Reshaping a Nanobody Interface on the Quorum-Sensing Regulator MqsR

The surface considered here is a mostly greasy patch of the target, built from neighbouring helices, the glycine-containing loop between them, and the edge of a strand that presents a tryptophan. The target is the motility quorum-sensing regulator MqsR from Myxococcota. The binder is a nanobody, a single antibody domain that reaches its target through three loops, CDR1, CDR2 and CDR3. Every structure and every outcome below was computed; no experiment has tested them.

Target sequence: MEKRTPTYDLEGFRQEFCSAKALRMTRTAQDTGLQLGLTLQDVVQVVQSMKRAHFSKSMTSHANHRIWQDVYHVPWGSVLLYVKLTVDDRGRLILSMKEK

Starting binder sequence: QVQLVETGGGLVQTGGSLRLSCKASGRGLRYVAGGWFRQAPGKERDFVAKINMKTAYTTYADSVKGRFTISRDNASNMVYLLMNNLKPEDTAVYYCAAEYYDLDVVYSLESKRYWGQGTQVTVSS

Predicted structure:
């Protein structure tokens, strides 16, 4: 299922992911970071640079249809990042990321 | 382990230009970001510019925006700092910095920063 409005408050993610130690990332996000040569501080900066204008869509997870994922397209140097903001089964904020 | 060699420093008149170069060597290490810092006498080492080696994403200190340009050449592991419209307050020792992923930590985005020996830039009136 998809919708055109965010499920989650972007500012909440920006406040949560304000330092390298606070990041909670999927394996996919870690793999993307390694592929692009991003440091943890770079990933923090990606989140801090995100704006409502980057929002693309909200969609349900294939693994759990009760969990929504907010998709943002975030410019980063020569690449465009497909960033997902979502929660795990316990409601903790998590970040997924890949190159679009 | 990692060695960084800066070149291109020297004496230049106000309004002049210099191009600093930094060659990084570190076999078996993944070079992820290059940068420049500077230290004027009696002051702390201050950030100047940074570039991501893969994506070319750049960041500049406010004091140098529009005057300095960082660039890189991945084929040669070189990072450059083109300094235009130099002012006496730009006088400092300029240090190349390089960030590499830690080879001992799998699936980690943590990096270690290494420093060059520094090159003197002096801007005369």
């Amino acid at each position: 299922m998809e919708k055109r409005t965010p499920t989650y408050d972007l500012e909440g993610f920006r406040q949560e992911f304000c330092s390298a130690k606070a990041l909670r990332m999927t394996r996919t996000a870690q793999d993307t970071g390694l592929q692009l040569g991003l440091t943890l501080q770079d990933v923090v900066q990606v989140v801090q640079s995100m704006k409502r204008a980057h929002f693309s869509k909200s969609m349900t997870s294939h693994a759990n249809h009760r969990i929504w994922q907010d998709v943002y397209h975030v410019p980063w140097g020569s690449v465009l990042l497909y960033v997902k903001l979502t929660v795990d089964d316990r409601g903790r904020l998590i970040l997924s990321m890949k190159e679009k | 382990q990692v060695q960084l060699v800066e070149t291109g420093g020297g004496l230049v008149q106000t309004g002049g230009s210099l191009r600093l170069s930094c060659k990084a060597s570190g076999r078996g290490l993944r070079y992820v970001a290059g940068g420049w810092f500077r230290q004027a006498p009696g002051k702390e080492r201050d950030f100047v510019a940074k570039i991501n080696m893969k994506t070319a994403y750049t960041t500049y200190a406010d004091s140098v925006k529009g005057r300095f340009t960082i660039s890189r050449d991945n084929a040669s592991n070189m990072v450059y700092l083109l300094m235009n419209n130099l002012k006496p307050e730009d006088t400092a020792v300029y240090y190349c910095a390089a960030e590499y992923y830690d080879l001992d930590v799998v699936y980690s985005l943590e990096s270690k920063r290494y420093w060059g020996q520094g090159t003197q830039v002096t801007v005369s009136s």

Residues are numbered sequentially along each chain as shown. On the target, Gly33 to Leu36, Leu40 and Asp42 lie in helices, Gly37 to Thr39 form the loop between, and Trp76 to Ser78 run from a strand into a loop. In the starting model, the binder's CDR3 residues Tyr101 and Leu109 covered the helix and loop around target Leu34 and Leu38. Its CDR2 lay across target Leu36 and Trp76, with binder Lys50 forming a salt bridge to target Asp42. CDR1 added Arg30 and Val32. Each mutant below was compared with the parent sequence, meaning the best design so far.

Mutant 1. Following Arg30 to Ala, Tyr57 to Trp and Ser111 to Tyr, this binder was predicted to bind the target more weakly, so the parent sequence stayed in place. Arg30 had hydrogen-bonded to the backbone of target Leu34 and Gln35, Tyr57 had packed against target Trp76 and Gly77, and Ser111 had only grazed target Thr39. The new side chains could not be placed reliably. Alanine cannot replace arginine's hydrogen bonds, which may have contributed, but the three changes were not separated.

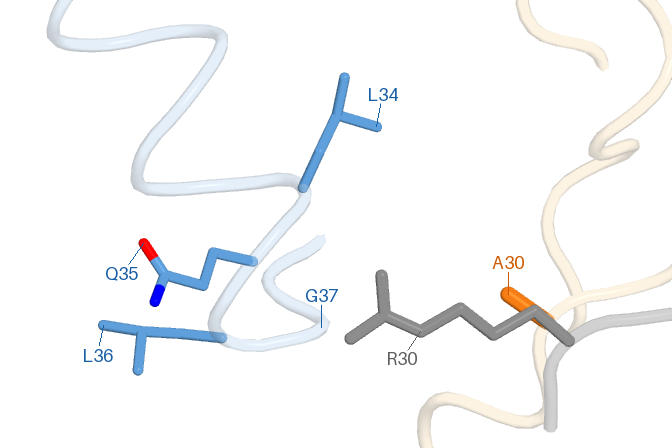
Arg30 to Ala laid onto the earlier pose, with the old side chain gray, the new one orange, and target Leu34, Gln35, Leu36 and Gly37 blue. In every panel, a dashed line is a polar contact in that particular model; only those that persist from model to model count as bonds in the text.

Mutant 2. Put simply, Val32 to Gln, Glu99 to Ser and Glu110 to Tyr were predicted to make this binder stick to the target less tightly, and the parent sequence was kept. Val32 had sat against target Gly37, Glu110 had leaned on target Leu40, and Glu99 had made only slight contact with target Thr39. None of the replacements had a dependable modelled position. Glutamine is larger and more polar than valine, so it may have suited the spot by Gly37 poorly; the other two changes could equally have mattered.

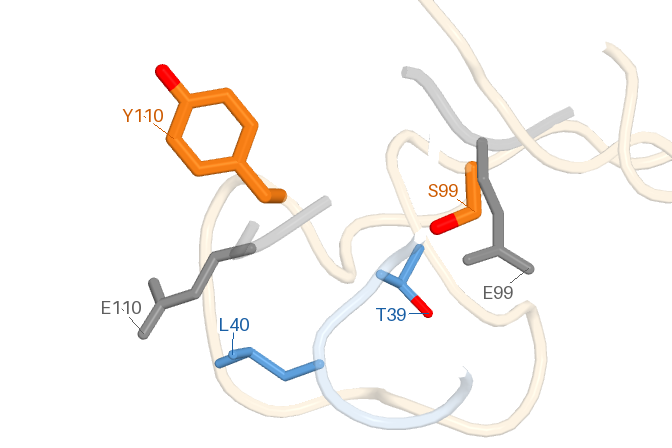
Glu110 to Tyr and Glu99 to Ser laid onto the earlier pose, near target Thr39 and Leu40.

Mutant 3. Tyr57 to Phe and Glu99 to Gln, within the binding region of the binder, were predicted to disfavor binding to the target, leaving the parent sequence unchanged. Tyr57 had packed on target Trp76 and Gly77, while Glu99 had touched target Thr39 only lightly. The model gave no trustworthy placement for either new side chain. Phenylalanine keeps the aromatic ring that did the packing, so the known contacts do not explain the loss.

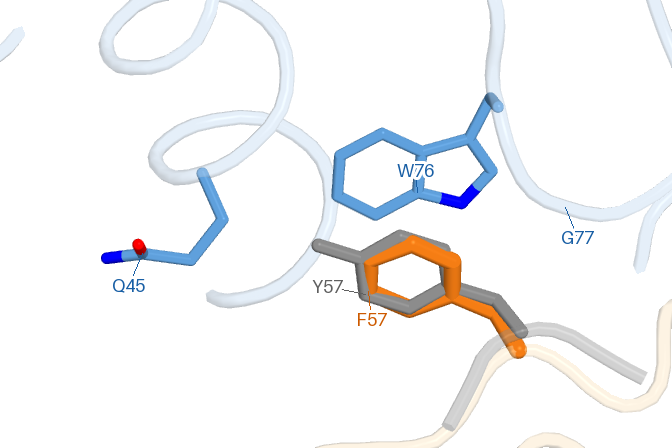
Tyr57 to Phe, near target Gln45, Trp76 and Gly77.

Mutant 4. For Tyr101 to Gly with Tyr107 to Trp, the computed binding call was weakened relative to the parent sequence, which was retained. Tyr101 had hydrogen-bonded to the backbone of target Gly33 and Leu38 and packed on target Leu34, Gly37 and Leu38. Tyr107 had rested against target Arg27. The new contacts were too uncertain to read. Glycine has no side chain with which to replace those of Tyr101, a likely cost, though the tryptophan came along with it.

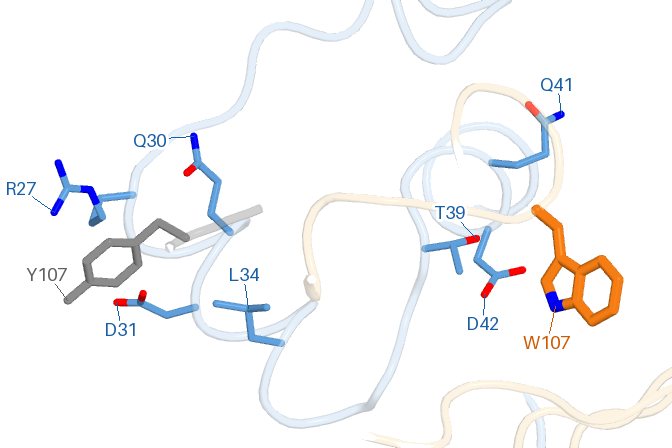
Tyr107 to Trp laid onto the earlier pose, near target Arg27, Gln30, Asp31, Leu34, Thr39, Gln41 and Asp42.

Mutant 5. With Thr55 to Ile and Tyr107 to Arg, binding was predicted to come out stronger than for the parent sequence, and this mutant became the new parent. Thr55 had packed on target Leu36, Trp76 and Val79, and its backbone had hydrogen-bonded to target Ser78. Ile55 kept a backbone hydrogen bond to Ser78 and its packing on Val79, where a nonpolar side chain plausibly fits well. Arg107 still packed on target Arg27 despite the like charge. The share due to each change is unknown.

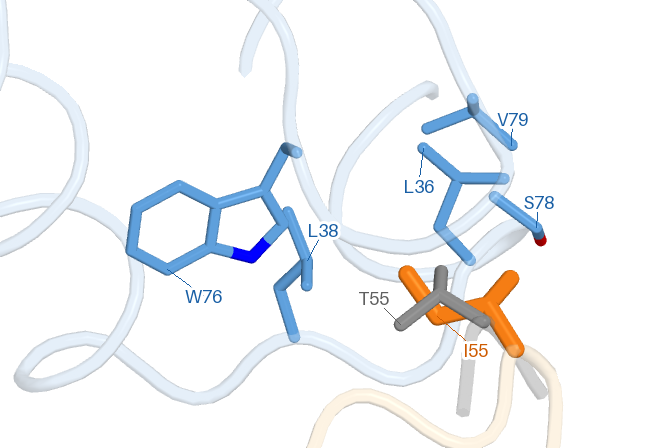
Thr55 to Ile, near target Leu36, Leu38, Trp76, Ser78 and Val79.

Mutant 6. The interface with the target after Lys54 to Arg, Tyr101 to Val and Arg107 to Tyr was predicted to be far less stable, and the parent sequence carried on. Lys54 had packed on target Leu36, Tyr101 had held the backbone of target Gly33 and Leu38, and Arg107 had lain against target Arg27. The replacements had no reliable placement. Valine cannot make the hydrogen bonds of Tyr101's side chain, which may explain part of the drop.

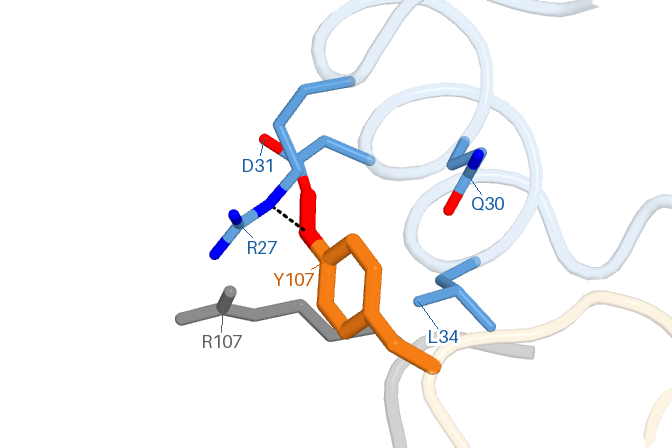
Arg107 to Tyr, near target Arg27, Gln30, Asp31 and Leu34.

Mutant 7. Following Lys54 to Arg and Tyr57 to Met, this binder was predicted to bind the target more strongly, and it became the parent sequence. Arg54 packed on target Gly37 as well as Leu36, which Lys54 had already covered. Met57 kept the packing of Tyr57 on target Trp76 and Gly77; its flexible, nonpolar side chain plausibly suits that surface. The gain came even though Arg30 lost its hydrogen bond to the backbone of target Leu34 and Ile55 lost its packing on target Val79.

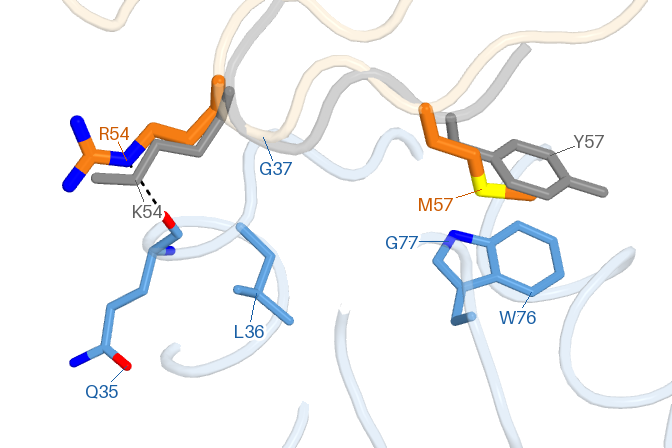
Lys54 to Arg and Tyr57 to Met, near target Gln35, Leu36, Gly37, Trp76 and Gly77.

Mutant 8. Put simply, Met57 to Leu and Arg107 to Tyr were predicted to make this binder stick to the target less tightly, so the parent sequence stood. Leu57 still packed on target Trp76 and Gly77. Arg107 had by now formed a salt bridge with target Asp31; Tyr107 instead packed on target Arg27 and Leu34. Losing that pairing of opposite charges may have hurt, but Ile55 also lost its packing on target Leu36, and the leucine cannot be cleared.

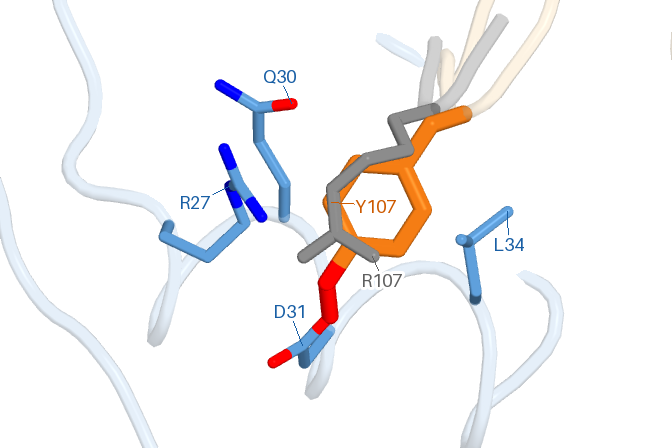
Arg107 to Tyr, near target Arg27, Gln30, Asp31 and Leu34.

Mutant 9. Tyr101 to Asp and Leu109 to Ile, within the binding region of the binder, were predicted to strongly disfavor binding to the target, and the parent sequence remained. Tyr101 had gripped target Gly33, Leu34, Gly37 and Leu38. Leu109 had packed on target Met25, Gly33, Leu34, Thr39 and Leu40, with a backbone-to-backbone hydrogen bond to Leu40. Neither new residue was placed with confidence. A negative charge is probably a poor guest on this largely nonpolar surface, though the isoleucine may also have counted.

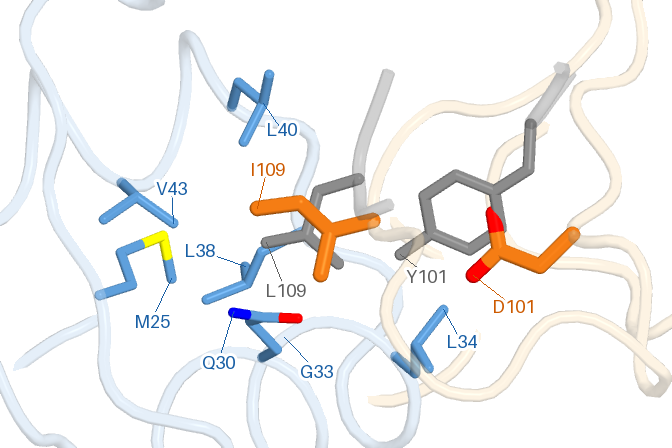
Leu109 to Ile and Tyr101 to Asp, near target Met25, Gln30, Gly33, Leu34, Leu38, Leu40 and Val43.

Mutant 10. For Asn52 to Trp, the computed binding call was improved relative to the parent sequence, and the mutant took over that role. Asn52 had hydrogen-bonded to the backbone of target Leu36 and Gly37. Trp52 gave that up for a hydrogen bond to target Asp42 and packing on Asp42 and Trp76, while Ile55 lost its packing on target Leu36. A large aromatic side chain that can also hydrogen-bond plausibly suits an acid and a tryptophan together. This change stood alone, so the predicted gain is its own.

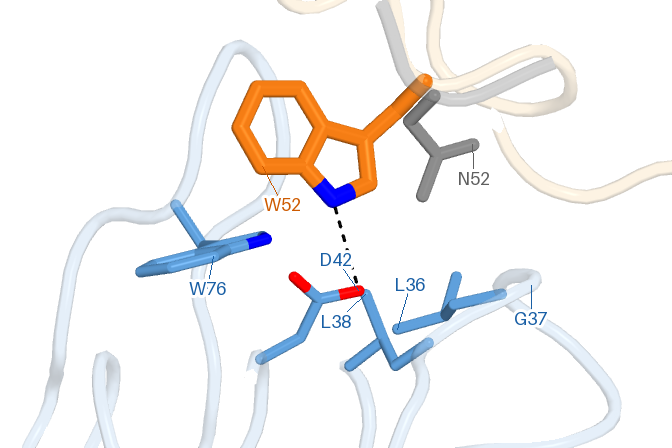
Asn52 to Trp, near target Leu36, Gly37, Leu38, Asp42 and Trp76.

Mutant 11. With Arg54 to Gln and Tyr101 to Arg, binding was predicted to come out far weaker than for the parent sequence, which was kept. Gln54 still packed on target Leu36. Arg101 kept only the packing on target Leu34, losing Tyr101's hydrogen bonds to the backbone of target Gly33 and Leu38 and its packing on Gly37 and Leu38. A charged, nonaromatic side chain probably cannot stand in for tyrosine here, though the change at position 54 was not tested apart.

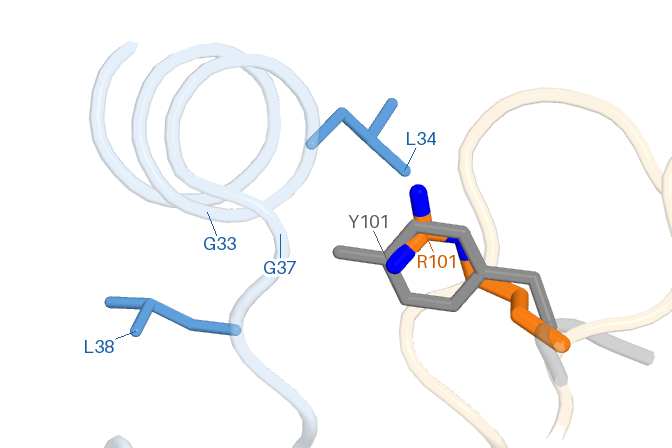
Tyr101 to Arg, near target Gly33, Leu34, Gly37 and Leu38.

Mutant 12. The interface with the target after Leu103 to Glu was predicted to be about as stable as before, and the change was not carried forward. Leu103, in CDR3, had no lasting contact with the target, and neither did Glu103. With no partner to gain or lose, even a swap from nonpolar to charged plausibly had little effect.

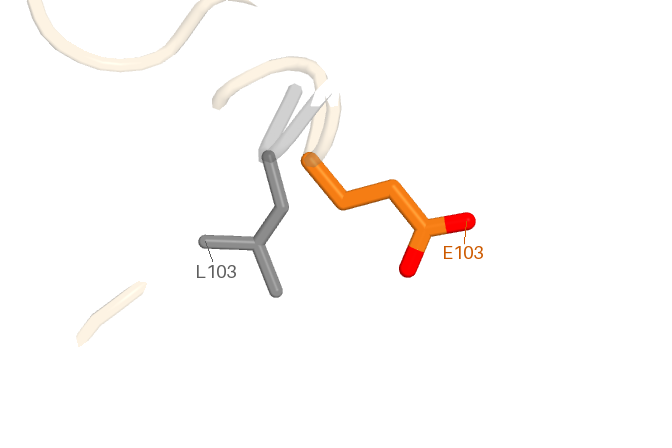
Leu103 to Glu, with no target residue close enough to be drawn.

Mutant 13. Following Arg54 to Lys, Val105 to Asn and Val106 to Gly, this binder was predicted to bind the target more strongly, and it became the parent sequence. Lys54 packed on target Leu36 just as Arg54 had. Positions 105 and 106, in CDR3, had no lasting contact with the target before or after. Arg30 regained its hydrogen bond to the backbone of target Leu34, but the contacts do not show which change was responsible for the gain.

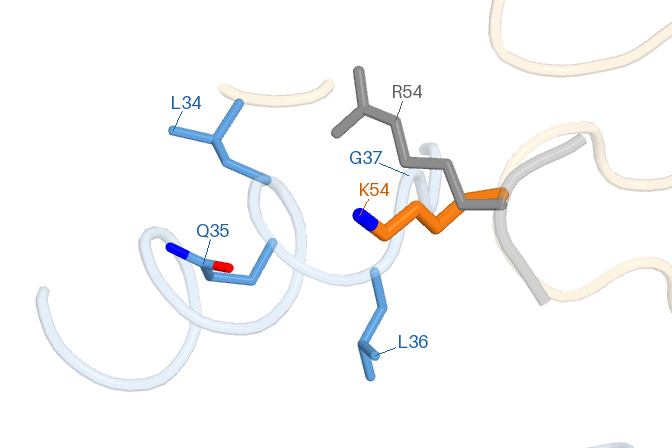
Arg54 to Lys, near target Leu34, Gln35, Leu36 and Gly37.

Mutant 14. Put simply, Lys54 to Phe and Tyr101 to Phe were predicted to make this binder stick to the target less tightly, and the parent sequence was retained. Phe54 packed on target Leu36 and Gly37. Phe101 packed on target Leu34, Gly37, Leu38 and Thr39 but lost the hydrogen bonds to the backbone of Gly33 and Leu38, since phenylalanine lacks tyrosine's hydroxyl. That loss may have outweighed new contacts elsewhere, including a hydrogen bond from Arg30 to the backbone of target Gln35. Glu110 also lost its packing on target Leu40.

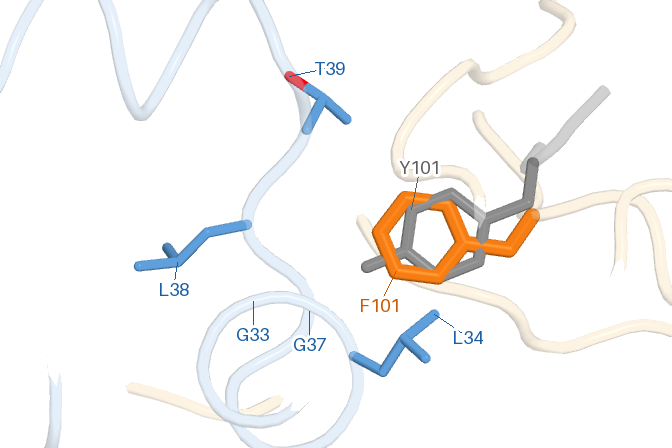
Tyr101 to Phe, near target Gly33, Leu34, Gly37, Leu38 and Thr39.

Mutant 15. Leu109 to Trp, within the binding region of the binder, was predicted to strongly disfavor binding to the target, so the parent sequence stayed. Leu109 had packed among target Met25, Gly33, Leu34, Thr39 and Leu40 and shared a backbone-to-backbone hydrogen bond with Leu40. Trp109 had no dependable placement. Tryptophan is much larger than leucine and was probably too bulky for this site. As the only change, it accounts for the whole predicted loss.

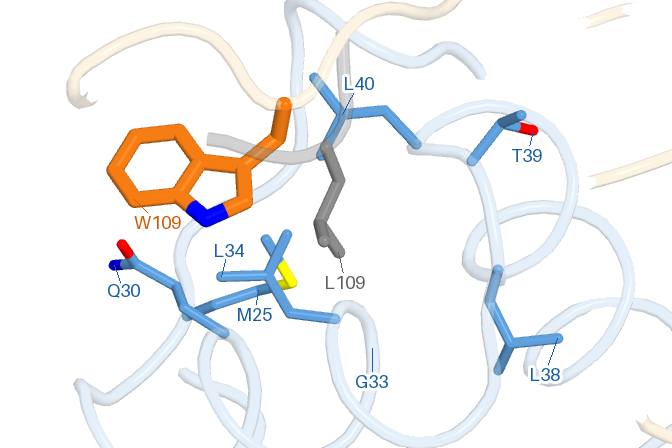
Leu109 to Trp, near target Met25, Gln30, Gly33, Leu34, Leu38, Thr39 and Leu40.

Mutant 16. For Val32 to Leu, the computed binding call was greatly weakened relative to the parent sequence, which was kept. Both Val32 and Leu32 packed on target Gly37, so the contacts do not explain so large a drop. Leucine's extra bulk may fit badly there. Again, nothing else had changed.

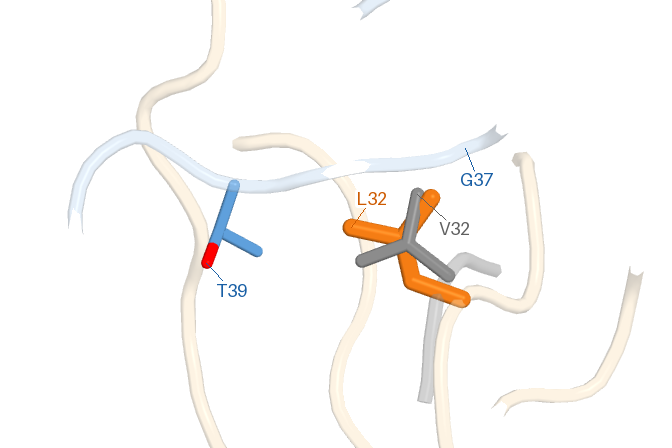
Val32 to Leu, near target Gly37 and Thr39.

Mutant 17. With Ile55 to Val and Glu110 to Leu, binding was predicted to come out weaker than for the parent sequence, which was left as it was. Both Ile55 and Val55 touched target Leu36, Trp76 and Ser78 only lightly, with Val55 also brushing Val79. Glu110 and Leu110 both packed on target Leu40, and Trp52 gained packing on target Trp76. Little was visibly lost, so the contacts leave the result unexplained.

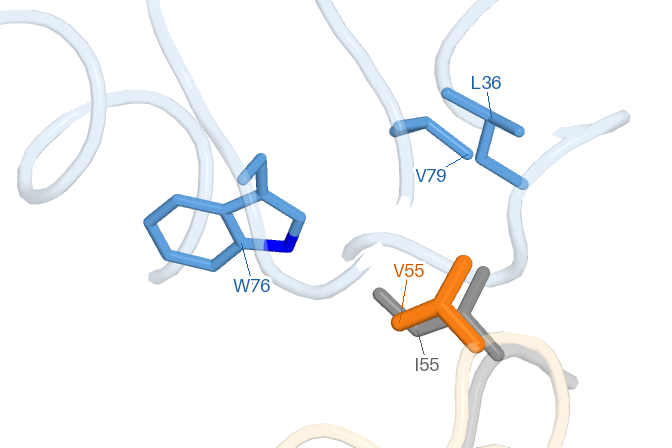
Ile55 to Val, near target Leu36, Trp76 and Val79.

Mutant 18. The interface with the target after Val32 to Phe, Glu110 to Lys and Ser111 to Leu was predicted to be far less stable, and the parent sequence was not replaced. Val32 had packed on target Gly37, Glu110 on target Leu40 and Ser111 on target Thr39. The new side chains were not placed reliably. Phenylalanine is far bulkier than valine, which may have counted against it beside Gly37, but the three effects cannot be told apart.

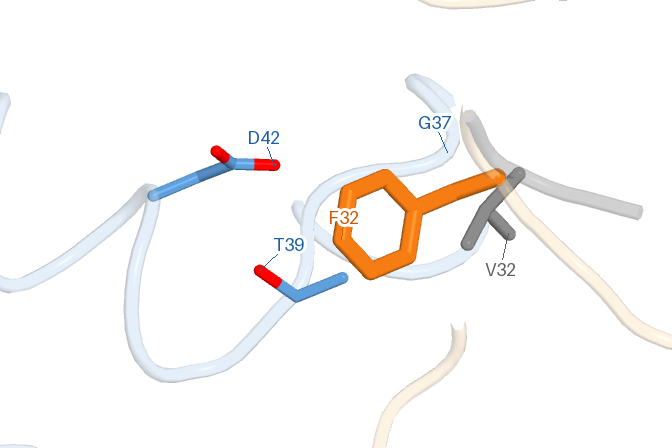
Val32 to Phe laid onto the earlier pose, near target Gly37, Thr39 and Asp42.

The best design overall was therefore Mutant 13, predicted to bind far more strongly than the starting binder. It differs from the start by Asn52 to Trp, Thr55 to Ile, Tyr57 to Met, Val105 to Asn, Val106 to Gly and Tyr107 to Arg; position 54 had returned to lysine.

Final binder sequence: QVQLVETGGGLVQTGGSLRLSCKASGRGLRYVAGGWFRQAPGKERDFVAKIWMKIAMTTYADSVKGRFTISRDNASNMVYLLMNNLKPEDTAVYYCAAEYYDLDNGRSLESKRYWGQGTQVTVSS

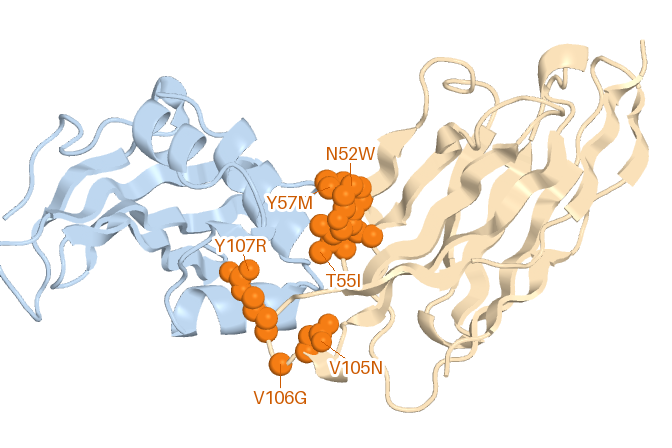
The whole final complex, with the target pale blue, the binder pale orange, and the side chains that differ from the start shown as orange spheres.

What this target wants from a binder, as far as the predictions go, is a close nonpolar fit pinned by a few polar contacts. In CDR3, they favor keeping Leu109 among target Met25, Leu34 and Leu40: tryptophan alone was heavily penalized, and isoleucine failed in company with another change. They also favor a tyrosine at 101, which both packs on the loop and hydrogen-bonds to the backbone of target Gly33 and Leu38. Glycine, valine, aspartate, arginine and phenylalanine all appeared there in weaker mutants, though always alongside other changes.

In CDR1, a small nonpolar valine at 32 is favored beside target Gly37. Leucine alone was costly, and glutamine and phenylalanine featured in losing combinations. Arg30 is worth keeping for its hydrogen bond to the backbone of target Leu34, though the support is indirect.

In CDR2, the clearest lesson is Trp52, which helped on its own by reaching target Asp42; Lys50, never varied, forms a salt bridge with the same acid. Met57 looks suited to target Trp76 and Gly77, and a nonpolar Ile55 is reasonable, but both arrived with partners. Position 54 accepted either lysine or arginine in improving mutants, while glutamine and phenylalanine appeared only in weaker ones.

Arg107 may benefit from target Asp31, though target Arg27 lies close by. Replacing Glu110 or Ser111 is not encouraged, but neither was tested alone. Positions away from the contact surface, such as 103, may tolerate change, and the gain seen with Asn105 and Gly106 is a reminder that contacts do not explain everything. Above all, the predictions advise against adding bulk beside Gly37 or around Leu109, and against giving up the hydrogen-bonding tyrosine at 101.